# Designing a minibinder against a DUF3572 protein

The target is a DUF3572 domain-containing protein from Hyphomicrobiales.

Target sequence: MIANQEEAEELAIEALGFIAQDNELTGRFLALTGLAGDDIRQAVATPGFQAGVLEFLLSHEPTLLAFCSAALKDPQQVAQAFALLPGGKHIER

Starting binder: PSPAVRYYRAMKREAERRVARSREKRGPPGSPKGQQQNVAEGQFELLVIFYDRRVERGLPIDQADVDRKIRAFERSLAEIVALP

Structure prediction before any mutation:
């Protein structure tokens, strides 16, 4: 159970590590978010960045399931985290 | 700092040098090589944010994890160097 924003932030950071280890996945993240690689340092300081990371995972079920398997989480926990972050929203499942 | 944090910082410095050398041979804007360099730079920046956050929070760093993730980035960069 993801119960607060701090836990949600930690999950978003874990997702960054997951994305970063795969070149193709990183490319899709940048394309979806509209970021260039050198924009990321500035973007990380914005309130919506972490929600955008989780939204990226939630938008493609195979990627979401791969992350959940690696992180020992389930998709509901990722959706809960997204709802708790600035820029996120509740997703019913 | 812990041995794992010192290892991470050394790997980060080496990876930064590899990125700098890649930029000296930057492909044209919008080209396949230029786009791949953009993604590799993003990959490195995401990885740095991840590990720097763990260091900042006093969370443990796993040397094997650092090694694995940095090697994935280096494989991506090597593929770009191999492009015509």
């Amino acid at each position: 159970m993801i119960a607060n924003q701090e836990e949600a932030e930690e999950l978003a950071i874990e997702a960054l590590g997951f994305i970063a280890q795969d070149n193709e996945l990183t490319g899709r993240f940048l394309a979806l978010t509209g970021l260039a690689g050198d924009d990321i340092r500035q973007a990380v300081a914005t309130p919506g960045f972490q929600a955008g990371v989780l939204e990226f995972l939630l938008s493609h079920e195979p990627t979401l399931l791969a992350f959940c398997s690696a992180a020992l989480k389930d998709p509901q926990q990722v959706a809960q985290a997204f709802a708790l972050l600035p820029g996120g929203k509740h997703i019913e499942r | 700092p812990s041995p794992a944090v010192r290892y991470y910082r050394a790997m980060k410095r080496e990876a930064e040098r590899r990125v700098a050398r890649s930029r000296e041979k930057r492909g044209p804007p919008g080209s396949p090589k230029g786009q791949q360099q953009n993604v590799a730079e993003g990959q490195f920046e995401l990885l740095v944010i991840f590990y720097d956050r763990r260091v900042e929070r006093g969370l443990p760093i796993d040397q094997a994890d650092v090694d694995r993730k940095i090697r994935a980035f280096e494989r991506s960069l090597a593929e770009i160097v191999a492009l015509p």

All structures and binding effects here are computed, and it would take experiments to confirm them.

## Trial 1: Ala72Tyr

What does Ala72Tyr, in the binder's third helix, do to the starting design? Predicted affinity stays about level. The alanine only grazes target Gln21, and the tyrosine finds no lasting partner despite its longer reach. The starting design remains the incumbent, the best design so far and the base for the next trial.

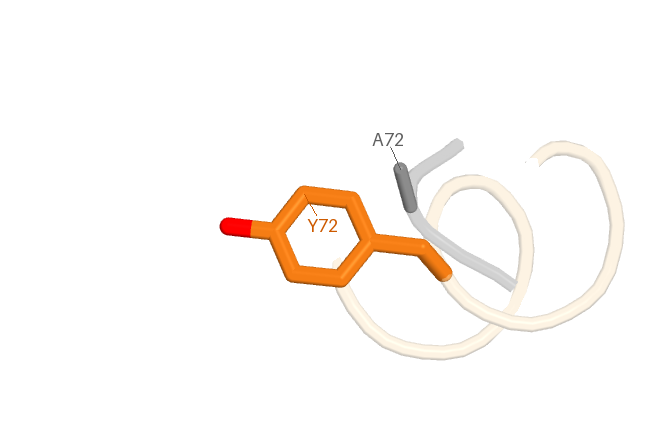
Ala72Tyr, with the old binder laid onto the new pose, the old side chain gray and the new one orange; target residues, blue in close-ups, are too distant to appear here. Each close-up shows one of several predicted models, with close polar atoms joined by dashes; the text follows the consensus of the predictions, so the two can differ.

## Trial 2: Val39Tyr

How does Val39Tyr fare in the second helix? Computed binding goes down sharply. Valine nestles against target Asn23, Thr26 and Gly27, whereas tyrosine keeps only Gly27 of these and reaches toward Leu30. The helices probably approach too closely here to suit a large ring.

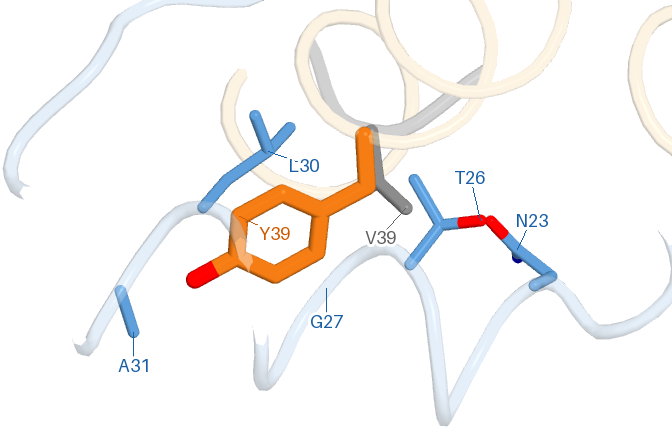
Val39Tyr beside target Asn23, Thr26, Gly27 and Leu30.

## Trial 3: Glu45Gln, Leu46Lys, Ala72Leu

What if Glu45Gln and Leu46Lys in the second helix join Ala72Leu in the third? Predicted affinity falls steeply, and the variant cannot be placed reliably on the target. In the incumbent, binder Glu45 forms a salt bridge with target Arg41, and binder Leu46 rests on target Phe29 and Ile40. Removing a charge pair and pushing lysine into a hydrophobic patch could both be costly, but this trial cannot separate the effects.

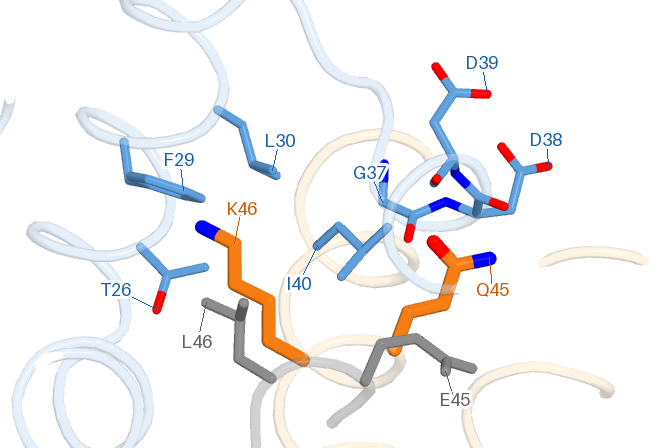
Leu46Lys and Glu45Gln, laid onto the earlier design's pose, near target Phe29, Leu30 and Ile40.

## Trial 4: Arg21Glu, Ile49Val, Leu83Gln

What comes of Arg21Glu in the first helix, Ile49Val in the second and Leu83Gln in the tail? Predicted affinity rises, and all three substitutions pass into a new incumbent. Only binder position 49 steadily touches the target, where valine keeps isoleucine's partners, target Leu16 and Val44.

Elsewhere, binder Val48 now meets target Arg41 and binder Arg53 gains a salt bridge to target Glu10, although binder Lys12 comes near the like charge of target Arg41. The smaller valine may let the helix settle differently, but the other two substitutions could also contribute.

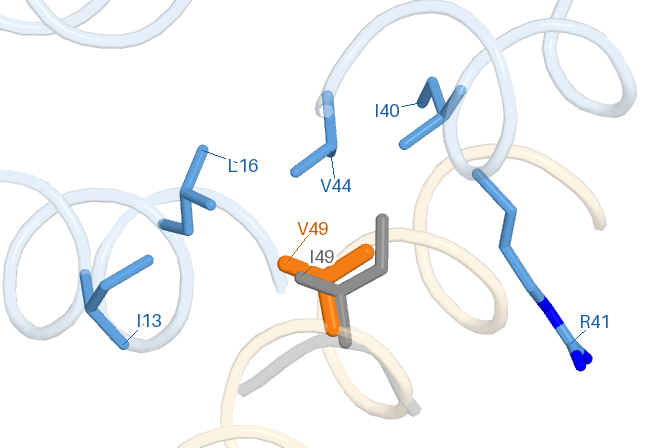
Ile49Val among target Ile13, Leu16, Ile40, Arg41 and Val44.

## Trial 5: Val39Tyr

Does Val39Tyr behave differently in this incumbent? No, computed binding again goes down by a wide margin. Tyrosine now makes a hydrogen bond to the backbone of target Asn23, yet still gives up valine's packing against target Asn23 and Thr26. The same result in two backgrounds suggests a poor fit that a hydrogen bond cannot offset.

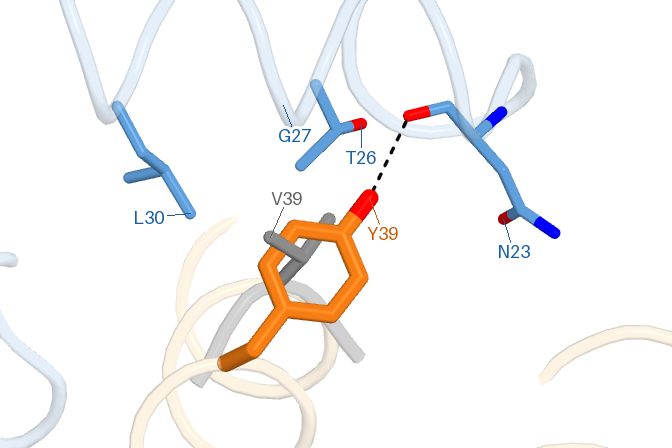
Val39Tyr with target Asn23, Thr26, Gly27 and Leu30.

## Trial 6: Phe50His, Arg53Met, Lys69Pro

Where do Phe50His and Arg53Met in the second helix, with Lys69Pro in the third, leave the design? Predicted affinity hardly moves, so the incumbent stays. Histidine lies against target Ile13 and Gly17, as phenylalanine does, and adds hydrogen bonds to their backbones. Methionine retains contact with target Ile13 but loses arginine's salt bridges to target Glu9 and Glu10, while proline has no steady partner. Gains and losses may be cancelling.

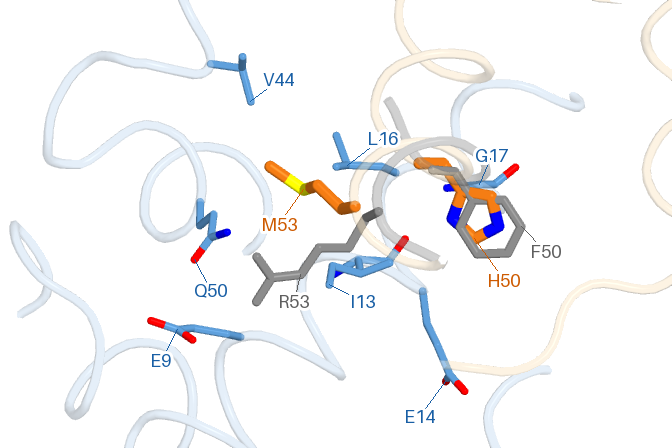
Phe50His and Arg53Met near target Glu9, Ile13, Leu16 and Gly17.

## Trial 7: Glu45Leu, Leu47Asp, Arg54Trp

How does the second helix take Glu45Leu, Leu47Asp and Arg54Trp? Computed binding goes down heavily, and no dependable binding arrangement emerges. The substitutions remove the side chains that form salt bridges from this helix to target Arg41 and Glu14, and put an acid where leucine skims target Ala20. Any of these could contribute.

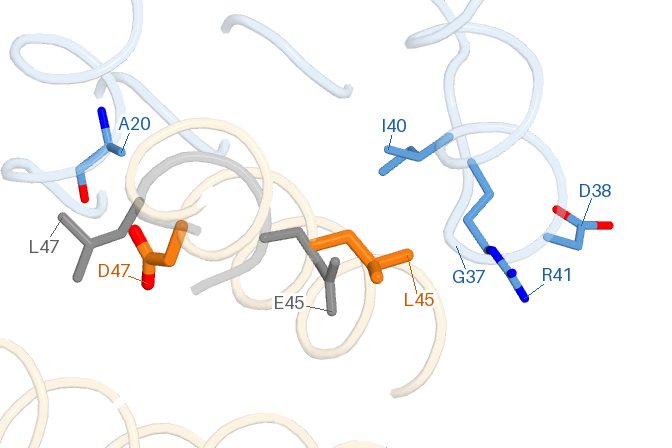
Glu45Leu and Leu47Asp with target Ala20, Ile40 and Arg41.

## Trial 8: Ala40Val

Does Ala40Val, in the second helix, make a difference? Predicted affinity is essentially unchanged. Both side chains merely brush target Asn23, so the extra bulk appears to find little use at this edge. The substitution is not kept.

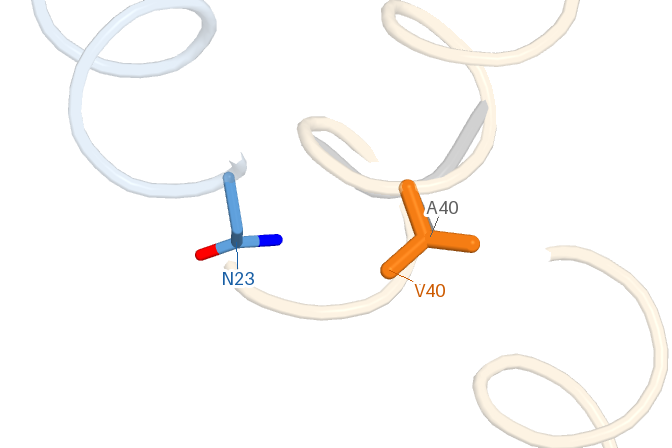
Ala40Val next to target Asn23.

## Trial 9: Val39Thr, Gly42Gln, Glu45Tyr

What about Val39Thr, Gly42Gln and Glu45Tyr, on successive turns of that helix? Predicted affinity falls. Of valine's partners, threonine keeps only target Thr26. Glutamine adds a hydrogen bond to the backbone of target Ile40, and tyrosine still lies against target Ile40 and Arg41. However, target Arg41 loses its salt bridges to both binder Glu45 and binder Glu16, and the combined losses plausibly outweigh the new contacts.

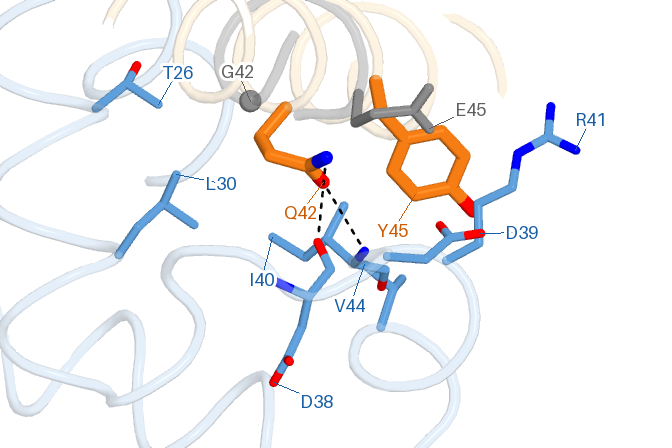
Glu45Tyr and Gly42Gln near target Leu30, Ile40 and Arg41.

## Trial 10: Glu41Arg

What follows from reversing a charge in the second helix with Glu41Arg? Computed binding goes up, and this variant becomes the incumbent. The binder's glutamate sits close to target Asp38, negative beside negative, whereas arginine lies against target Gly37 and Asp38. Relief of repulsion, the new packing or both could explain the gain. Each chain now has its own Arg41.

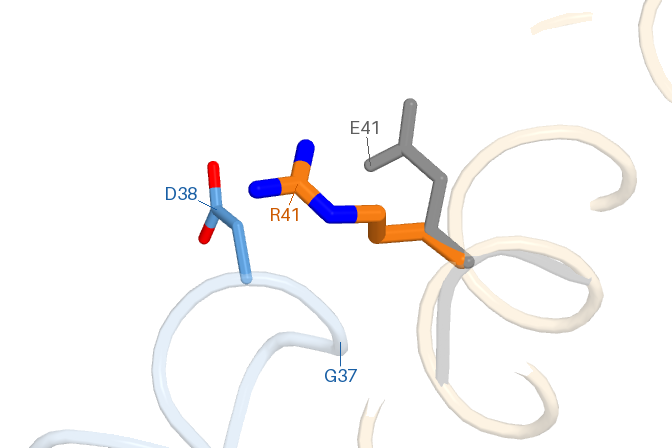
Glu41Arg beside target Gly37 and Asp38.

## Trial 11: Glu16Ala, Gln43Ser, Lys69Leu

With one substitution per helix, Glu16Ala, Gln43Ser and Lys69Leu, which way does the design move? Predicted affinity falls a long way. Alanine cannot keep binder Glu16's salt bridge to target Arg41. Serine preserves glutamine's hydrogen bonds and adds one to target Thr26, but no longer packs against target Asn23; leucine gains contact with target Gln21. The missing bridge and the shorter side chain at position 43 are both reasonable suspects.

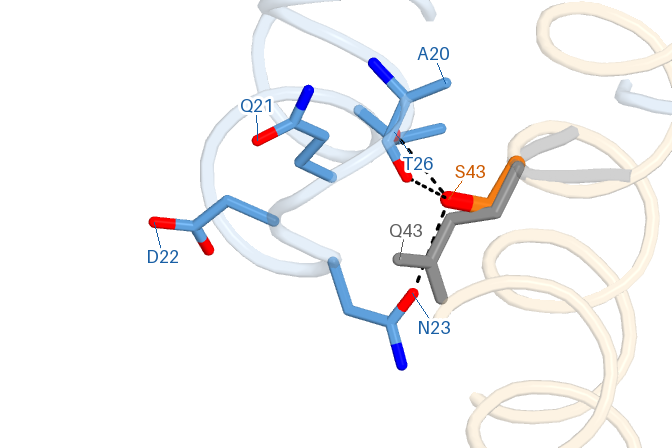
Gln43Ser among target Ala20, Asn23 and Thr26.

## Trial 12: Gly42Ser, Gln43His, Phe50Lys

What is the effect of Gly42Ser, Gln43His and Phe50Lys, all in the second helix? Computed binding goes down, and the binder docks differently. Histidine leaves glutamine's site around target Ala20 and Asn23 for target Ile13, Leu16 and Gly17, roughly where binder Phe50 sits in the incumbent. Lysine pairs with target Glu10, and serine touches target Ile40. The new partners seem a poor exchange for the old.

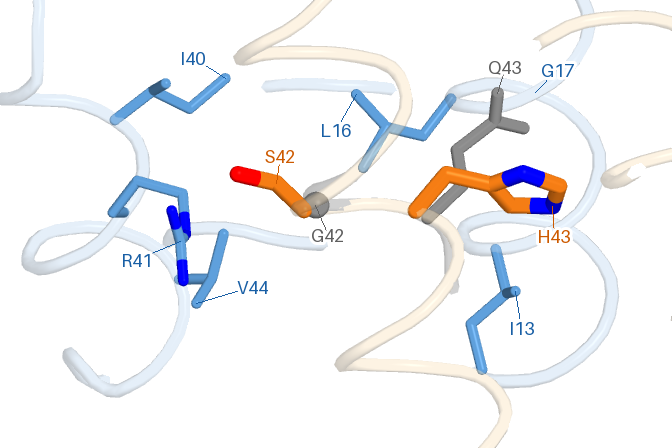
Gln43His and Gly42Ser, with the old binder laid onto the new pose, near target Ile13, Leu16, Gly17 and Ile40.

## Trial 13: Arg41Glu, Phe50Arg, Arg53Ala

Suppose Arg41Glu, Phe50Arg and Arg53Ala redistribute charge along the second helix: what then? Predicted affinity falls sharply. Glutamate again faces the like charge of target Asp38, undoing an earlier gain. The new arginine bridges to target Glu14 but lacks phenylalanine's contact with target Gly17, and alanine forfeits position 53's bridges to target Glu9 and Glu10. Several penalties probably add up.

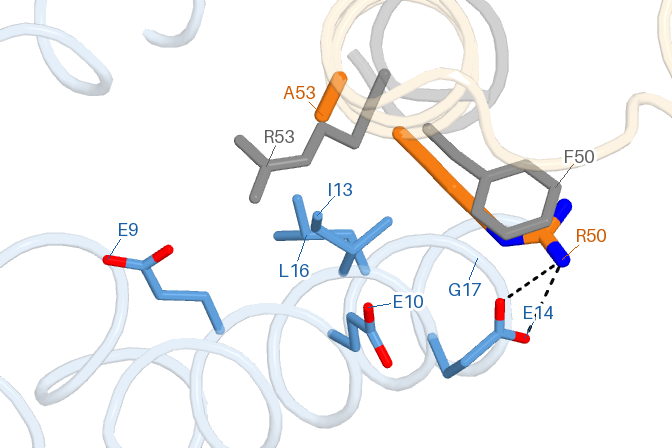
Phe50Arg and Arg53Ala opposite target Glu9, Glu10, Ile13, Glu14 and Gly17.

## Trial 14: Arg41Glu, Gln43Asn, Phe50Leu

And if Arg41Glu comes with Gln43Asn and Phe50Leu instead? Computed binding goes down steeply here too. Besides the acid returning beside target Asp38, the shorter asparagine loses target Asn23, though it still bonds to the backbone of target Ala20. Leucine reaches only target Ile13, where phenylalanine also covers target Glu14 and Gly17. Even chemically similar replacements can shed contacts.

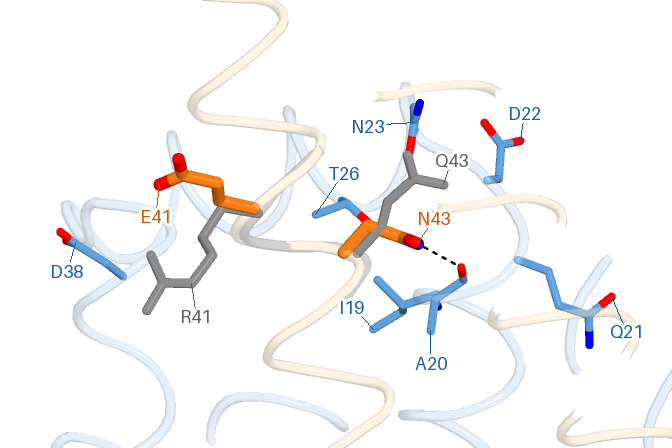
Gln43Asn and Arg41Glu with target Ala20, Asn23, Thr26 and Asp38.

## Trial 15: Gln43Phe

What does Gln43Phe do by itself? Predicted affinity falls, and the binder shifts on the target. Phenylalanine's ring cannot supply glutamine's hydrogen bonds to target Asn23 and the Ala20 backbone, and it settles on target Ile13, Leu16 and Gly17, as histidine does in trial 12. This suggests that binder Gln43 helps set the helix's position.

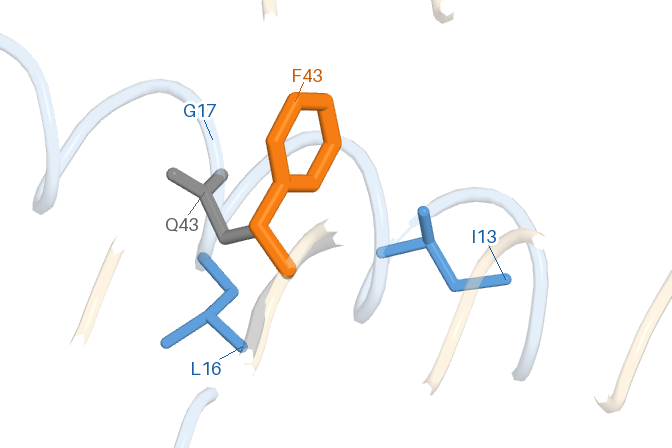
Gln43Phe, with the old binder laid onto the new pose, near target Ile13, Leu16 and Gly17.

## Trial 16: Val39Ile, Glu45Phe, Phe50Leu

How do the hydrophobic replacements Val39Ile, Glu45Phe and Phe50Leu perform in the second helix? There is a large fall in predicted affinity. Isoleucine keeps all of valine's partners. Phenylalanine lies against target Asp38, Ile40 and Arg41 but cannot form glutamate's salt bridge, and leucine again reaches only target Ile13. The contacts point toward positions 45 and 50, without clearing isoleucine.

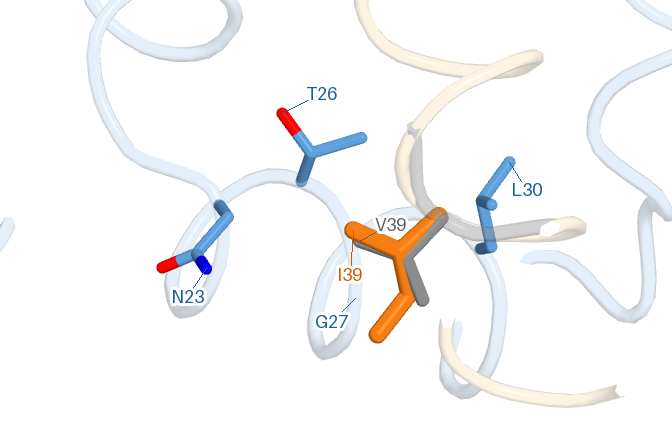
Val39Ile against target Asn23, Thr26, Gly27 and Leu30.

## Trial 17: Arg41Gln

What happens when Arg41Gln makes this binder position neutral? Computed binding holds roughly steady, and the incumbent keeps its arginine. Glutamine rests on target Gly37 and Asp38 just as arginine does. The gain in trial 10 therefore seems to come from removing the acid or adding this packing, with little need for a positive charge.

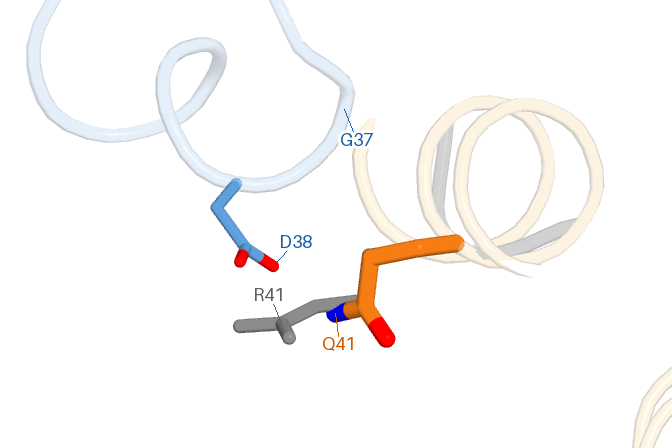
Arg41Gln beside target Gly37 and Asp38.

## Trial 18: Leu47Phe

How does the design respond to Leu47Phe in the second helix? Predicted affinity falls. Either side chain makes only glancing contact with target Ala20, and binder Arg41 even gains a salt bridge to target Asp38. The contacts do not explain this result.

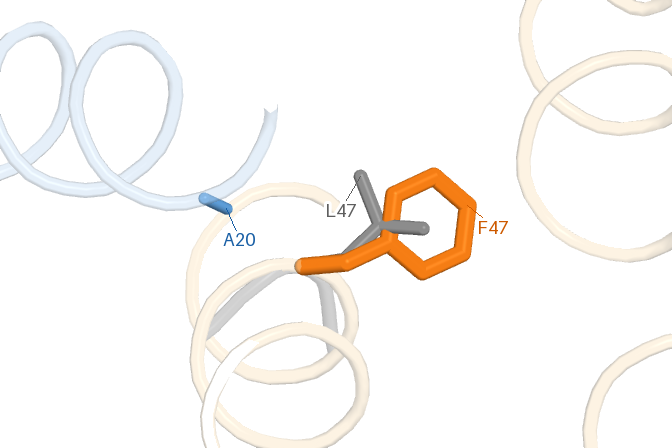
Leu47Phe near target Ala20.

## What this target wants

The best design overall is the incumbent from trial 10, carrying Arg21Glu, Glu41Arg, Ile49Val and Leu83Gln. Its predicted affinity is far above that of the starting design, and its interface is modelled with confidence.

Final binder: PSPAVRYYRAMKREAERRVAESREKRGPPGSPKGQQQNVARGQFELLVVFYDRRVERGLPIDQADVDRKIRAFERSLAEIVAQP

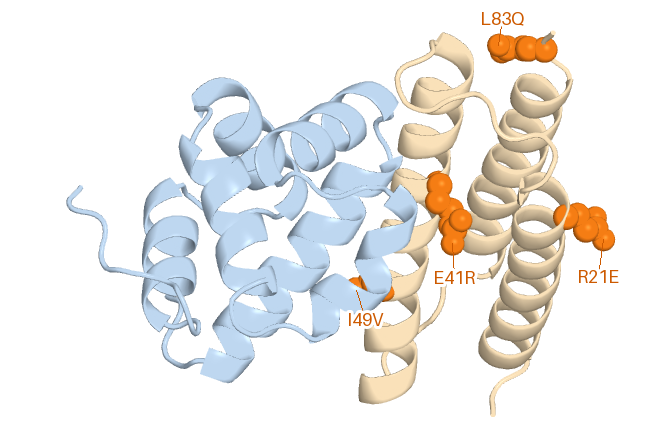
The final complex, with the target pale blue, the binder pale orange and the side chains that differ from the start as orange spheres.

The predictions favor an interface carried by the binder's second helix, with a hydrophobic center. Binder Leu46 lies against target Ile19, Ala20, Phe29 and Ile40, and binder Val49 against target Leu16 and Val44. Binder position 50 seems to suit a flat ring over target Ile13 and Gly17: histidine is tolerated in place of phenylalanine, while leucine, lysine and arginine appear only in variants predicted to be weaker. None of these was tested alone.

Next to that center, the predictions favor a compact valine at binder position 39 and a glutamine at 43, whose amide reaches both target Asn23 and the Ala20 backbone. At binder position 41, arginine or glutamine suits target Asp38.

Complementary charges surround these contacts. Binder Glu16 and Glu45 pair with target Arg41, while binder Arg53, Arg54 and Arg57 face target Glu6, Glu9, Glu10 and Glu14. No trial isolates these bridges, though every variant that replaces Glu45 loses predicted affinity, whereas Arg53 proves replaceable in one combination.

The clearest things to avoid, each isolated by a single substitution in the predictions, are tyrosine at binder position 39, glutamate at 41, and phenylalanine at 43 or 47.